# Designing a minibinder for an NAD(P)-binding domain protein

The target is an NAD(P)-binding domain-containing protein from the Terrabacteria group.

Target sequence: MEPHDYERFPSFSEDATLRKWNLWGYVDARDVAQSCRLGLEADITGAESFIIAAADTVMKRPSRELMAEVFPGVPLKGEIEEFETLLSIKKARKLLGYQPEYSWRNA

Starting binder: MKIFEKKIDGIHRIFLVNDDDRVIALYYDDEDSIHIEILTKDKEPIEMFPNNLGKEVTLDTVKSLAKYIYDVLES

This is the structural model for those sequences.
């Protein structure tokens, strides 16, 4: 979540089952902060809730490989990039203009 | 902008209040989920659900996140 937390991420690939329930997702605190600014600026009517996540996973393994191993028989919809997040951030991108900028791979 | 803490119904919350009286409330629960609510006078709160890494979340985690938000809004 903060840059110093990223030192631990390479070890997560040792067991794909430990983080499967959030689909190996994470988010940098700097991206969370930007999402809050966007939420203050947004012209949104009614109650809304948004998943705020990084564009990629915590794993060094491809996202398709993780799904095939941990959730066999669950189809992936559409094309995804090699390490693309499996969390749906489409609502935040569309309604807030959320664009995650930070990755543990580039920290 | 002002930052303060208040305990409401046993839950320790951190509030950010900007110069237009817009409020962001942060807290965490016993499932290590961080909750961020953006409050306005005129509509229902907007909820931001930052993805949790499955690590323990403490008040210091929430305070650190509040600092990041403060810095972005004051920049």
């Amino acid at each position: 979540m903060e840059p110093h937390d990223y030192e631990r991420f390479p070890s997560f690939s040792e067991d794909a089952t430990l983080r499967k329930w959030n689909l190996w997702g994470y988010v940098d605190a700097r991206d969370v902060a930007q999402s809050c600014r966007l939420g203050l600026e947004a012209d949104i009517t009614g109650a809304e809730s948004f998943i705020i996540a990084a564009a990629d996973t915590v794993m060094k393994r491809p996202s398709r490989e993780l799904m095939a191993e941990v959730f066999p028989g669950v189809p992936l919809k559409g094309e995804i990039e090699e390490f693309e997040t499996l969390l749906s951030i489409k609502k935040a991108r569309k309604l807030l203009g959320y664009q995650p900028e930070y990755s543990w791979r580039n920290a | 902008m002002k930052i303060f803490e208040k305990k409401i119904d046993g839950i320790h919350r951190i509030f950010l209040v900007n110069d237009d009286d817009r409020v962001i409330a942060l807290y965490y629960d016993d499932e290590d989920s961080i909750h961020i609510e953006i409050l306005t006078k005129d509509k229902e709160p907007i909820e931001m659900f930052p993805n949790n890494l499955g690590k323990e979340v403490t008040l210091d985690t929430v305070k650190s996140l509040a600092k990041y938000i403060y810095d972005v809004l004051e920049s």

All structures and outcomes here are computed predictions, untested by experiment.

## 1. M48S

Q: Binder M48, on strand 5, packs against target F50, I52 and L96. How does M48S alter recognition of the target?

A: Predicted recognition worsens sharply. Serine makes no lasting contact and the binder shifts, probably because a small polar group cannot fill this greasy patch.

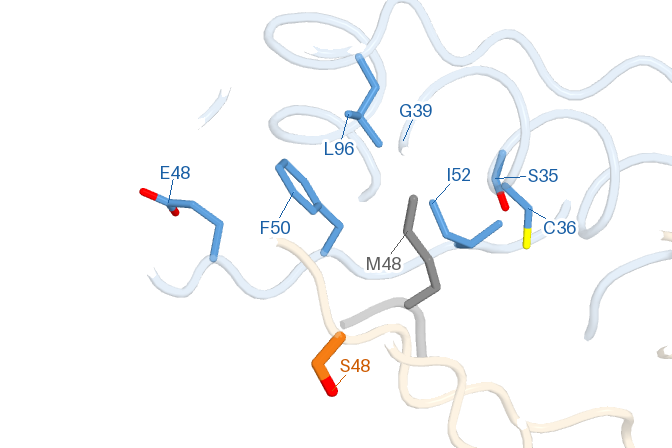
M48S near target F50, I52 and L96, with the old side chain gray, the new one orange and target residues blue. These views use one predicted model apiece and draw its polar contacts as dashes; the text goes by what most predictions agree on, which may be fewer bonds.

## 2. M48R+L65F

Q: Binder M48 covers that same patch, while helix residue L65 touches target A29 and V32. Does M48R+L65F enhance affinity?

A: No, predicted affinity is greatly diminished. F65 keeps leucine's partners, but R48 finds no steady ones and the pose moves. Charge in an oily site is the likelier culprit, though neither swap is tried alone.

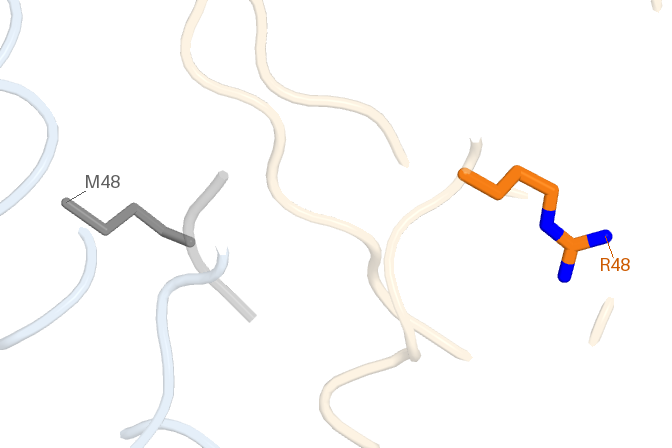
M48R, with the old binder laid onto the new pose and no target residue near enough to draw.

## 3. N51A

Q: Binder loop residue N51 touches target N22, G25, Y26 and L87, and hydrogen-bonds to the G25 and I52 backbones. If we make N51A, do we lose affinity?

A: No, we gain predicted affinity, and N51A is carried forward. Alanine keeps the backbone bond to target I52 and nestles against Y26 and A53. A methyl group may fit this corner better than an amide that must shed its water.

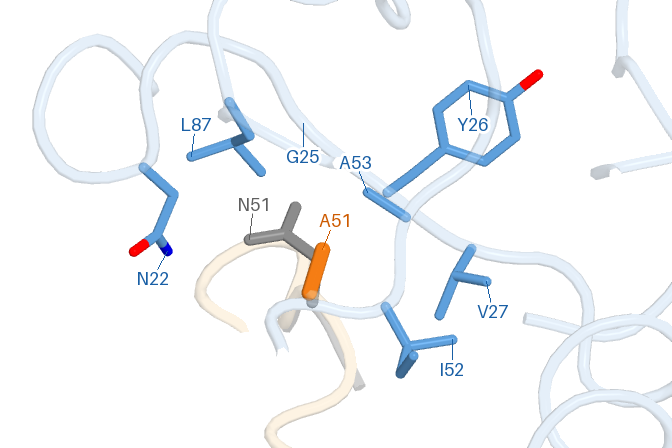
N51A among target G25, Y26, I52 and A53.

## 4. V72G

Q: Binder helix residue V72 touches target A33, and its backbone bonds to R37. Does V72G do anything to binding?

A: Not really, it is predicted to be neutral. Glycine holds neither contact, suggesting that valine contributes little.

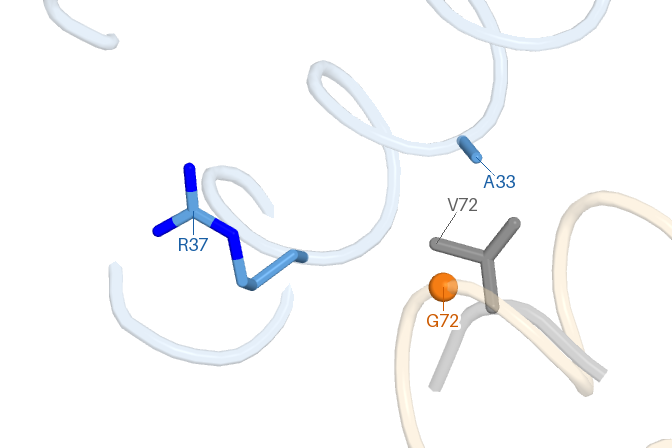
V72G beside target A33 and R37.

## 5. L53K+Y68F

Q: Binder loop residue L53 touches target M1, F9, F12 and R19; helix residue Y68 rests on target A29 and R30. Does L53K+Y68F make the binder less effective?

A: No, it is about equally effective in the prediction. F68 keeps both partners, so the hydroxyl looks dispensable. K53 only grazes target N22, and the contacts don't explain why that costs so little.

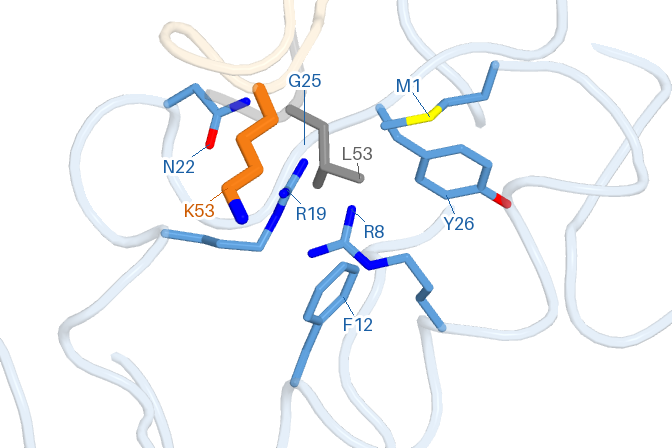
L53K near target M1, F12, R19 and N22.

## 6. E47D

Q: On strand 5, binder E47 pairs its backbone with target E48 and F50, and hydrogen-bonds to S49. True or false: E47D changes binding very little.

A: True, as predicted. The shorter aspartate drops the bond to target S49 but still touches it. The backbone pairing survives and probably matters more.

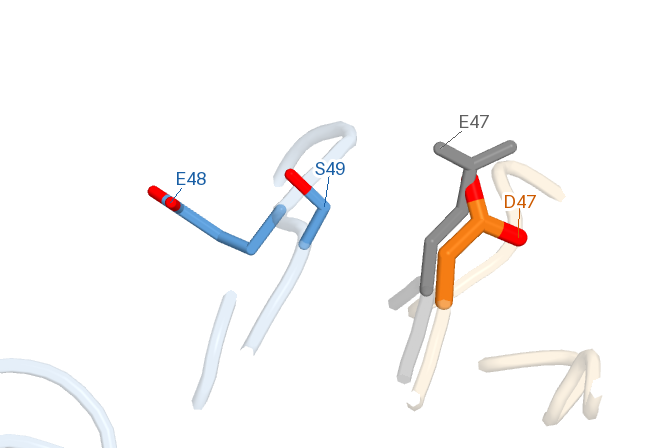
E47D beside target E48 and S49.

## 7. K43L

Q: Binder loop residue K43 forms a salt bridge with target D43. How does K43L alter recognition?

A: Predicted recognition is essentially unchanged. Leucine has no steady partner, but binder P45 gains a backbone bond to target E48. That may compensate, or the bridge may be worth little.

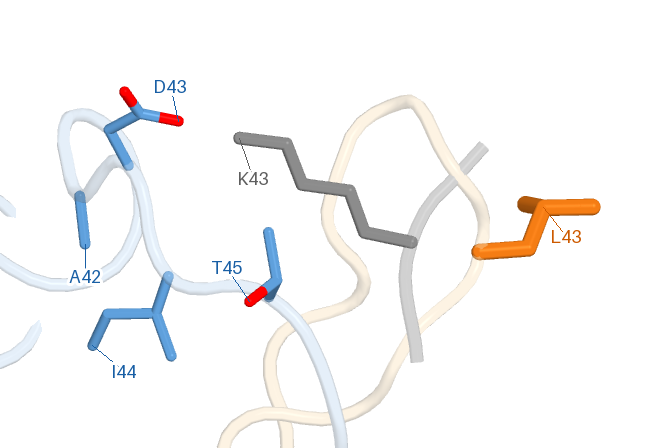
K43L near target A42, D43 and I44.

## 8. R22K+M48Q

Q: Binder R22, on strand 3, touches target L40 and bonds to its backbone; M48 now touches target S35, C36 and I52. Does R22K+M48Q enhance affinity?

A: No, computed affinity drops steeply. K22 adds bonds to the target's G39 and A42 backbones, but Q48 trades methionine's partners for S49 and the F50 backbone as the binder shifts. Glutamine is about methionine's size, so polarity is the likely problem, although the swap isn't isolated.

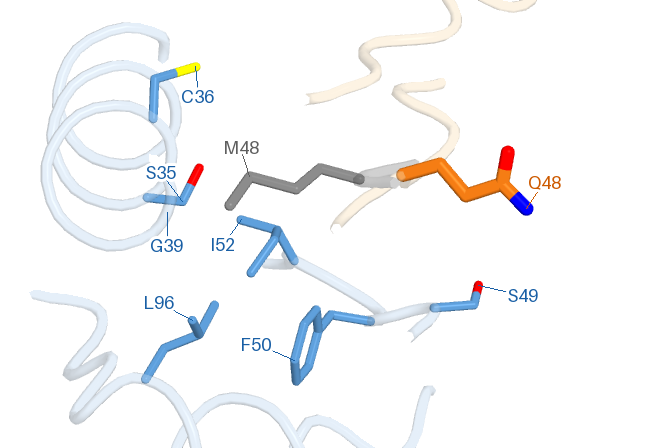
M48Q near target C36, S49, F50 and I52.

## 9. E44N+N52D

Q: In the binder's loops, E44 bonds to the backbone of target A47, and the N52 backbone bonds to target N22. If we make E44N+N52D, do we lose affinity?

A: No, predicted affinity is kept. N44 rests on target A47, while D52 gains a salt bridge to R19 and a backbone bond to V27. Binder L53 loses packing on target M1, F9 and F12, perhaps cancelling the gains.

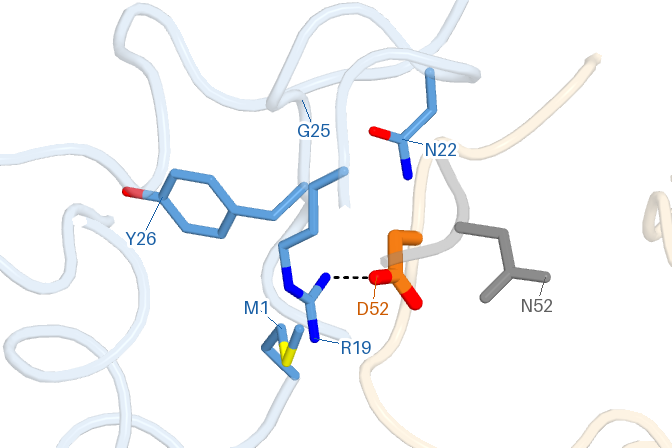
N52D near target M1, R19 and N22.

## 10. I36L+L73P

Q: Binder I36, on strand 4, touches target C36, and helix residue L73 touches target R37. Does I36L+L73P do anything to binding?

A: Yes, it greatly weakens predicted binding. The complex is too uncertain to read contacts from. Proline may disrupt the helix, but the leucine swap cannot be cleared.

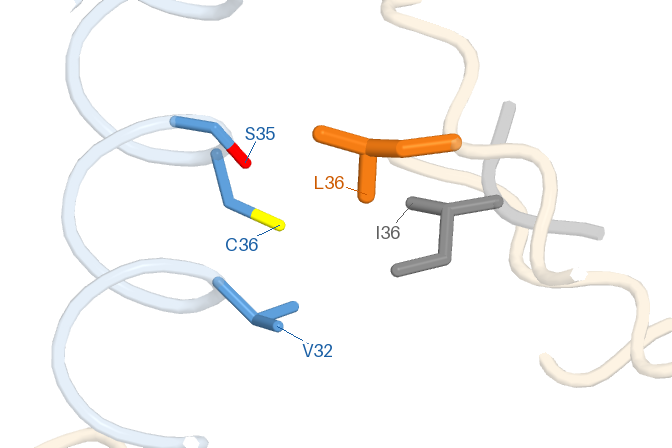
I36L near target V32, S35 and C36, with the mutant laid onto the earlier pose.

## 11. P50I

Q: Binder P50, on strand 5, only brushes target V27, V32 and I52. Does P50I make the binder less effective?

A: No, it is predicted to be about as effective. Isoleucine sits more firmly against target V32 and I52, yet the extra hydrophobic contact brings no clear benefit.

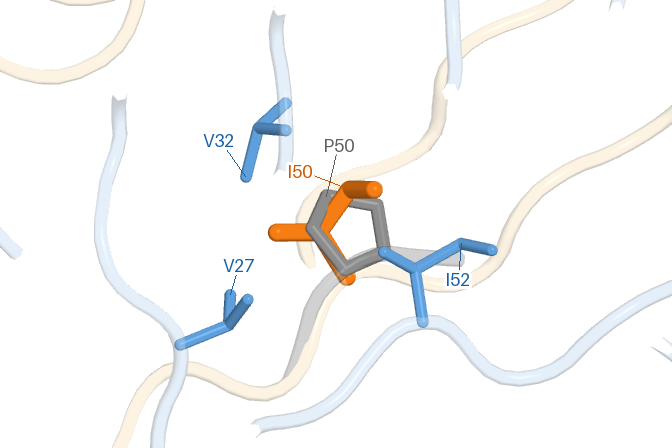
P50I among target V27, V32 and I52.

## 12. E47K+N52Y

Q: Binder E47 pairs with the target strand and bonds to S49, while binder N52 bonds to target N22. True or false: E47K+N52Y changes binding very little.

A: False; predicted binding improves, and both swaps join the best design so far. K47 keeps the pairing and puts a positive charge near target E48, though no salt bridge appears. Y52 packs on target V27 and bonds to the M1 backbone. Either swap could be responsible.

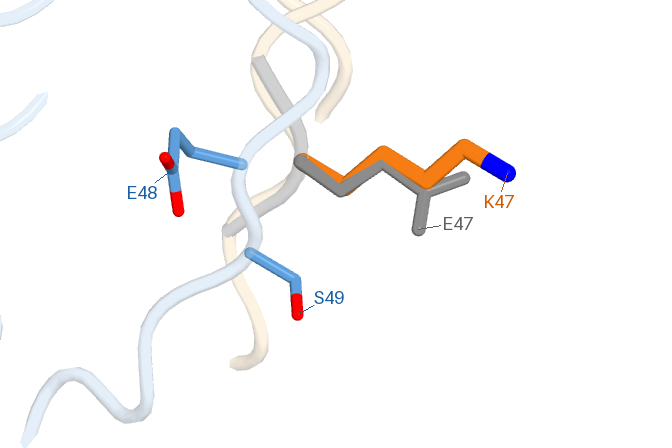
E47K beside target E48 and S49.

## 13. Y52H

Q: Binder Y52 reaches target M1 and V27. How does Y52H alter recognition?

A: Predicted recognition barely changes. Histidine turns to target N22, and binder K55 gains a salt bridge with target D5. Tyrosine's particular contacts seem replaceable, so the design stays as it is.

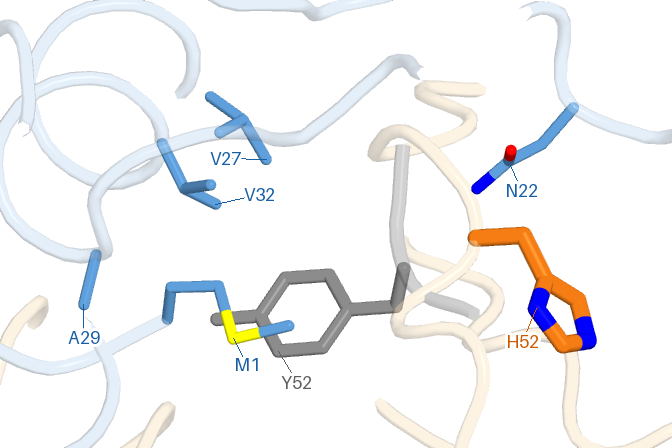
Y52H near target M1, N22 and V27.

## 14. E44L+F49L

Q: Binder E44 touches target G46 and A47. F49, on strand 5, packs on target S49 and pairs with the F50 and I52 backbones. Does E44L+F49L enhance affinity?

A: No, predicted affinity is diminished. L44 keeps its partners, while L49 retains the pairing but loses target S49. The binder helix also loses contacts with target E2 and A29. The missing ring may matter, but the swaps aren't separated.

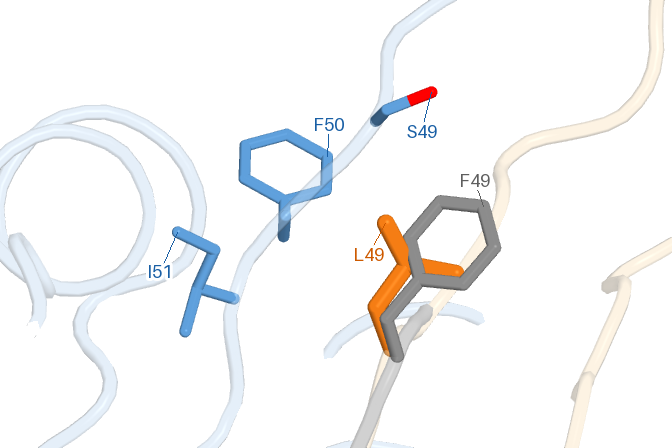
F49L beside target S49, F50 and I51.

## 15. F49Y+L65R

Q: Binder F49 lies along the target strand, and L65 covers target A29 and V32. If we make F49Y+L65R, do we lose affinity?

A: Yes, predicted affinity falls. Y49 keeps phenylalanine's contacts and adds packing on target F50, whereas R65 merely grazes M1. Binder S64 also loses its bond to target E2. Lost hydrophobic packing at 65 is the likelier cause, though unproven.

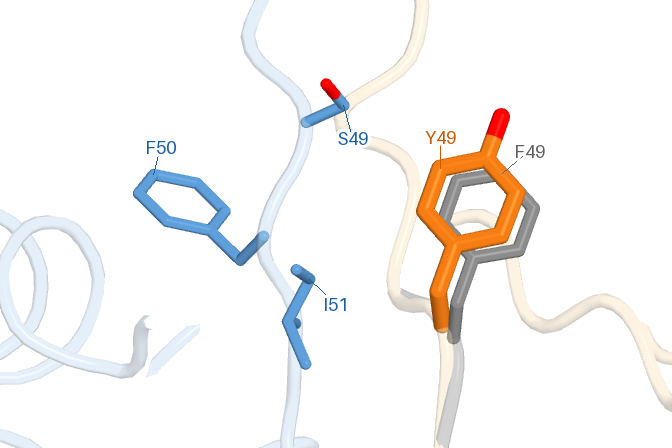
F49Y beside target S49, F50 and I51.

## 16. R22H+V72Y

Q: Binder R22 holds target L40, while V72 contacts target A33 and R37. Does R22H+V72Y do anything to binding?

A: Yes, it strengthens predicted binding, and both swaps stay. H22 hardly reaches target L40, but Y72 spreads across A33, Q34 and R37, hydrogen-bonding to the last. The ring plausibly covers surface that valine cannot, although histidine may share the credit.

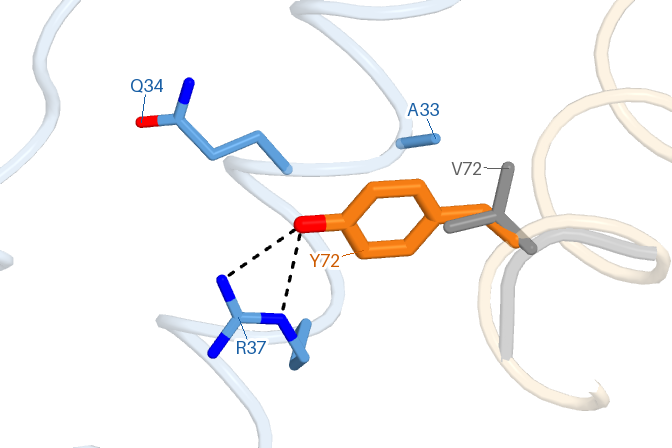
V72Y against target A33, Q34 and R37.

## What this target wants

The best design overall carries R22H+E47K+N51A+N52Y+V72Y. It is predicted to bind far better than the start, with a confidently modelled interface.

Final binder: MKIFEKKIDGIHRIFLVNDDDHVIALYYDDEDSIHIEILTKDKEPIKMFPAYLGKEVTLDTVKSLAKYIYDYLES

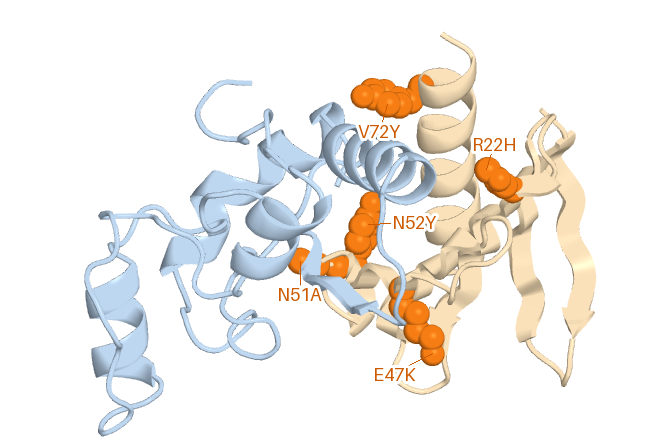
The final complex, with the target pale blue, the binder pale orange and changed side chains as orange spheres.

The predictions favor a binder strand whose backbone, at 47, 49 and 51, pairs with target E48, F50 and I52. Keep hydrophobic M48 against target F50, I52 and L96, since every mutant with a polar or charged replacement fares far worse. Small alanine suits 51, and phenylalanine is the safest choice at 49.

Along the target helix from A29 to L40, they favor nonpolar binder residues I24, I36, I38, L65, I69 and L73, with aromatic rings at 68 and, tentatively, 72. Avoid charge at 65 and proline at 73, though both warnings come from paired swaps.

Binder positions 43, 44, 47, 50, 52 and 53 tolerate different side chains, and salt bridges gained or lost in the loops bring no clear change in predicted binding.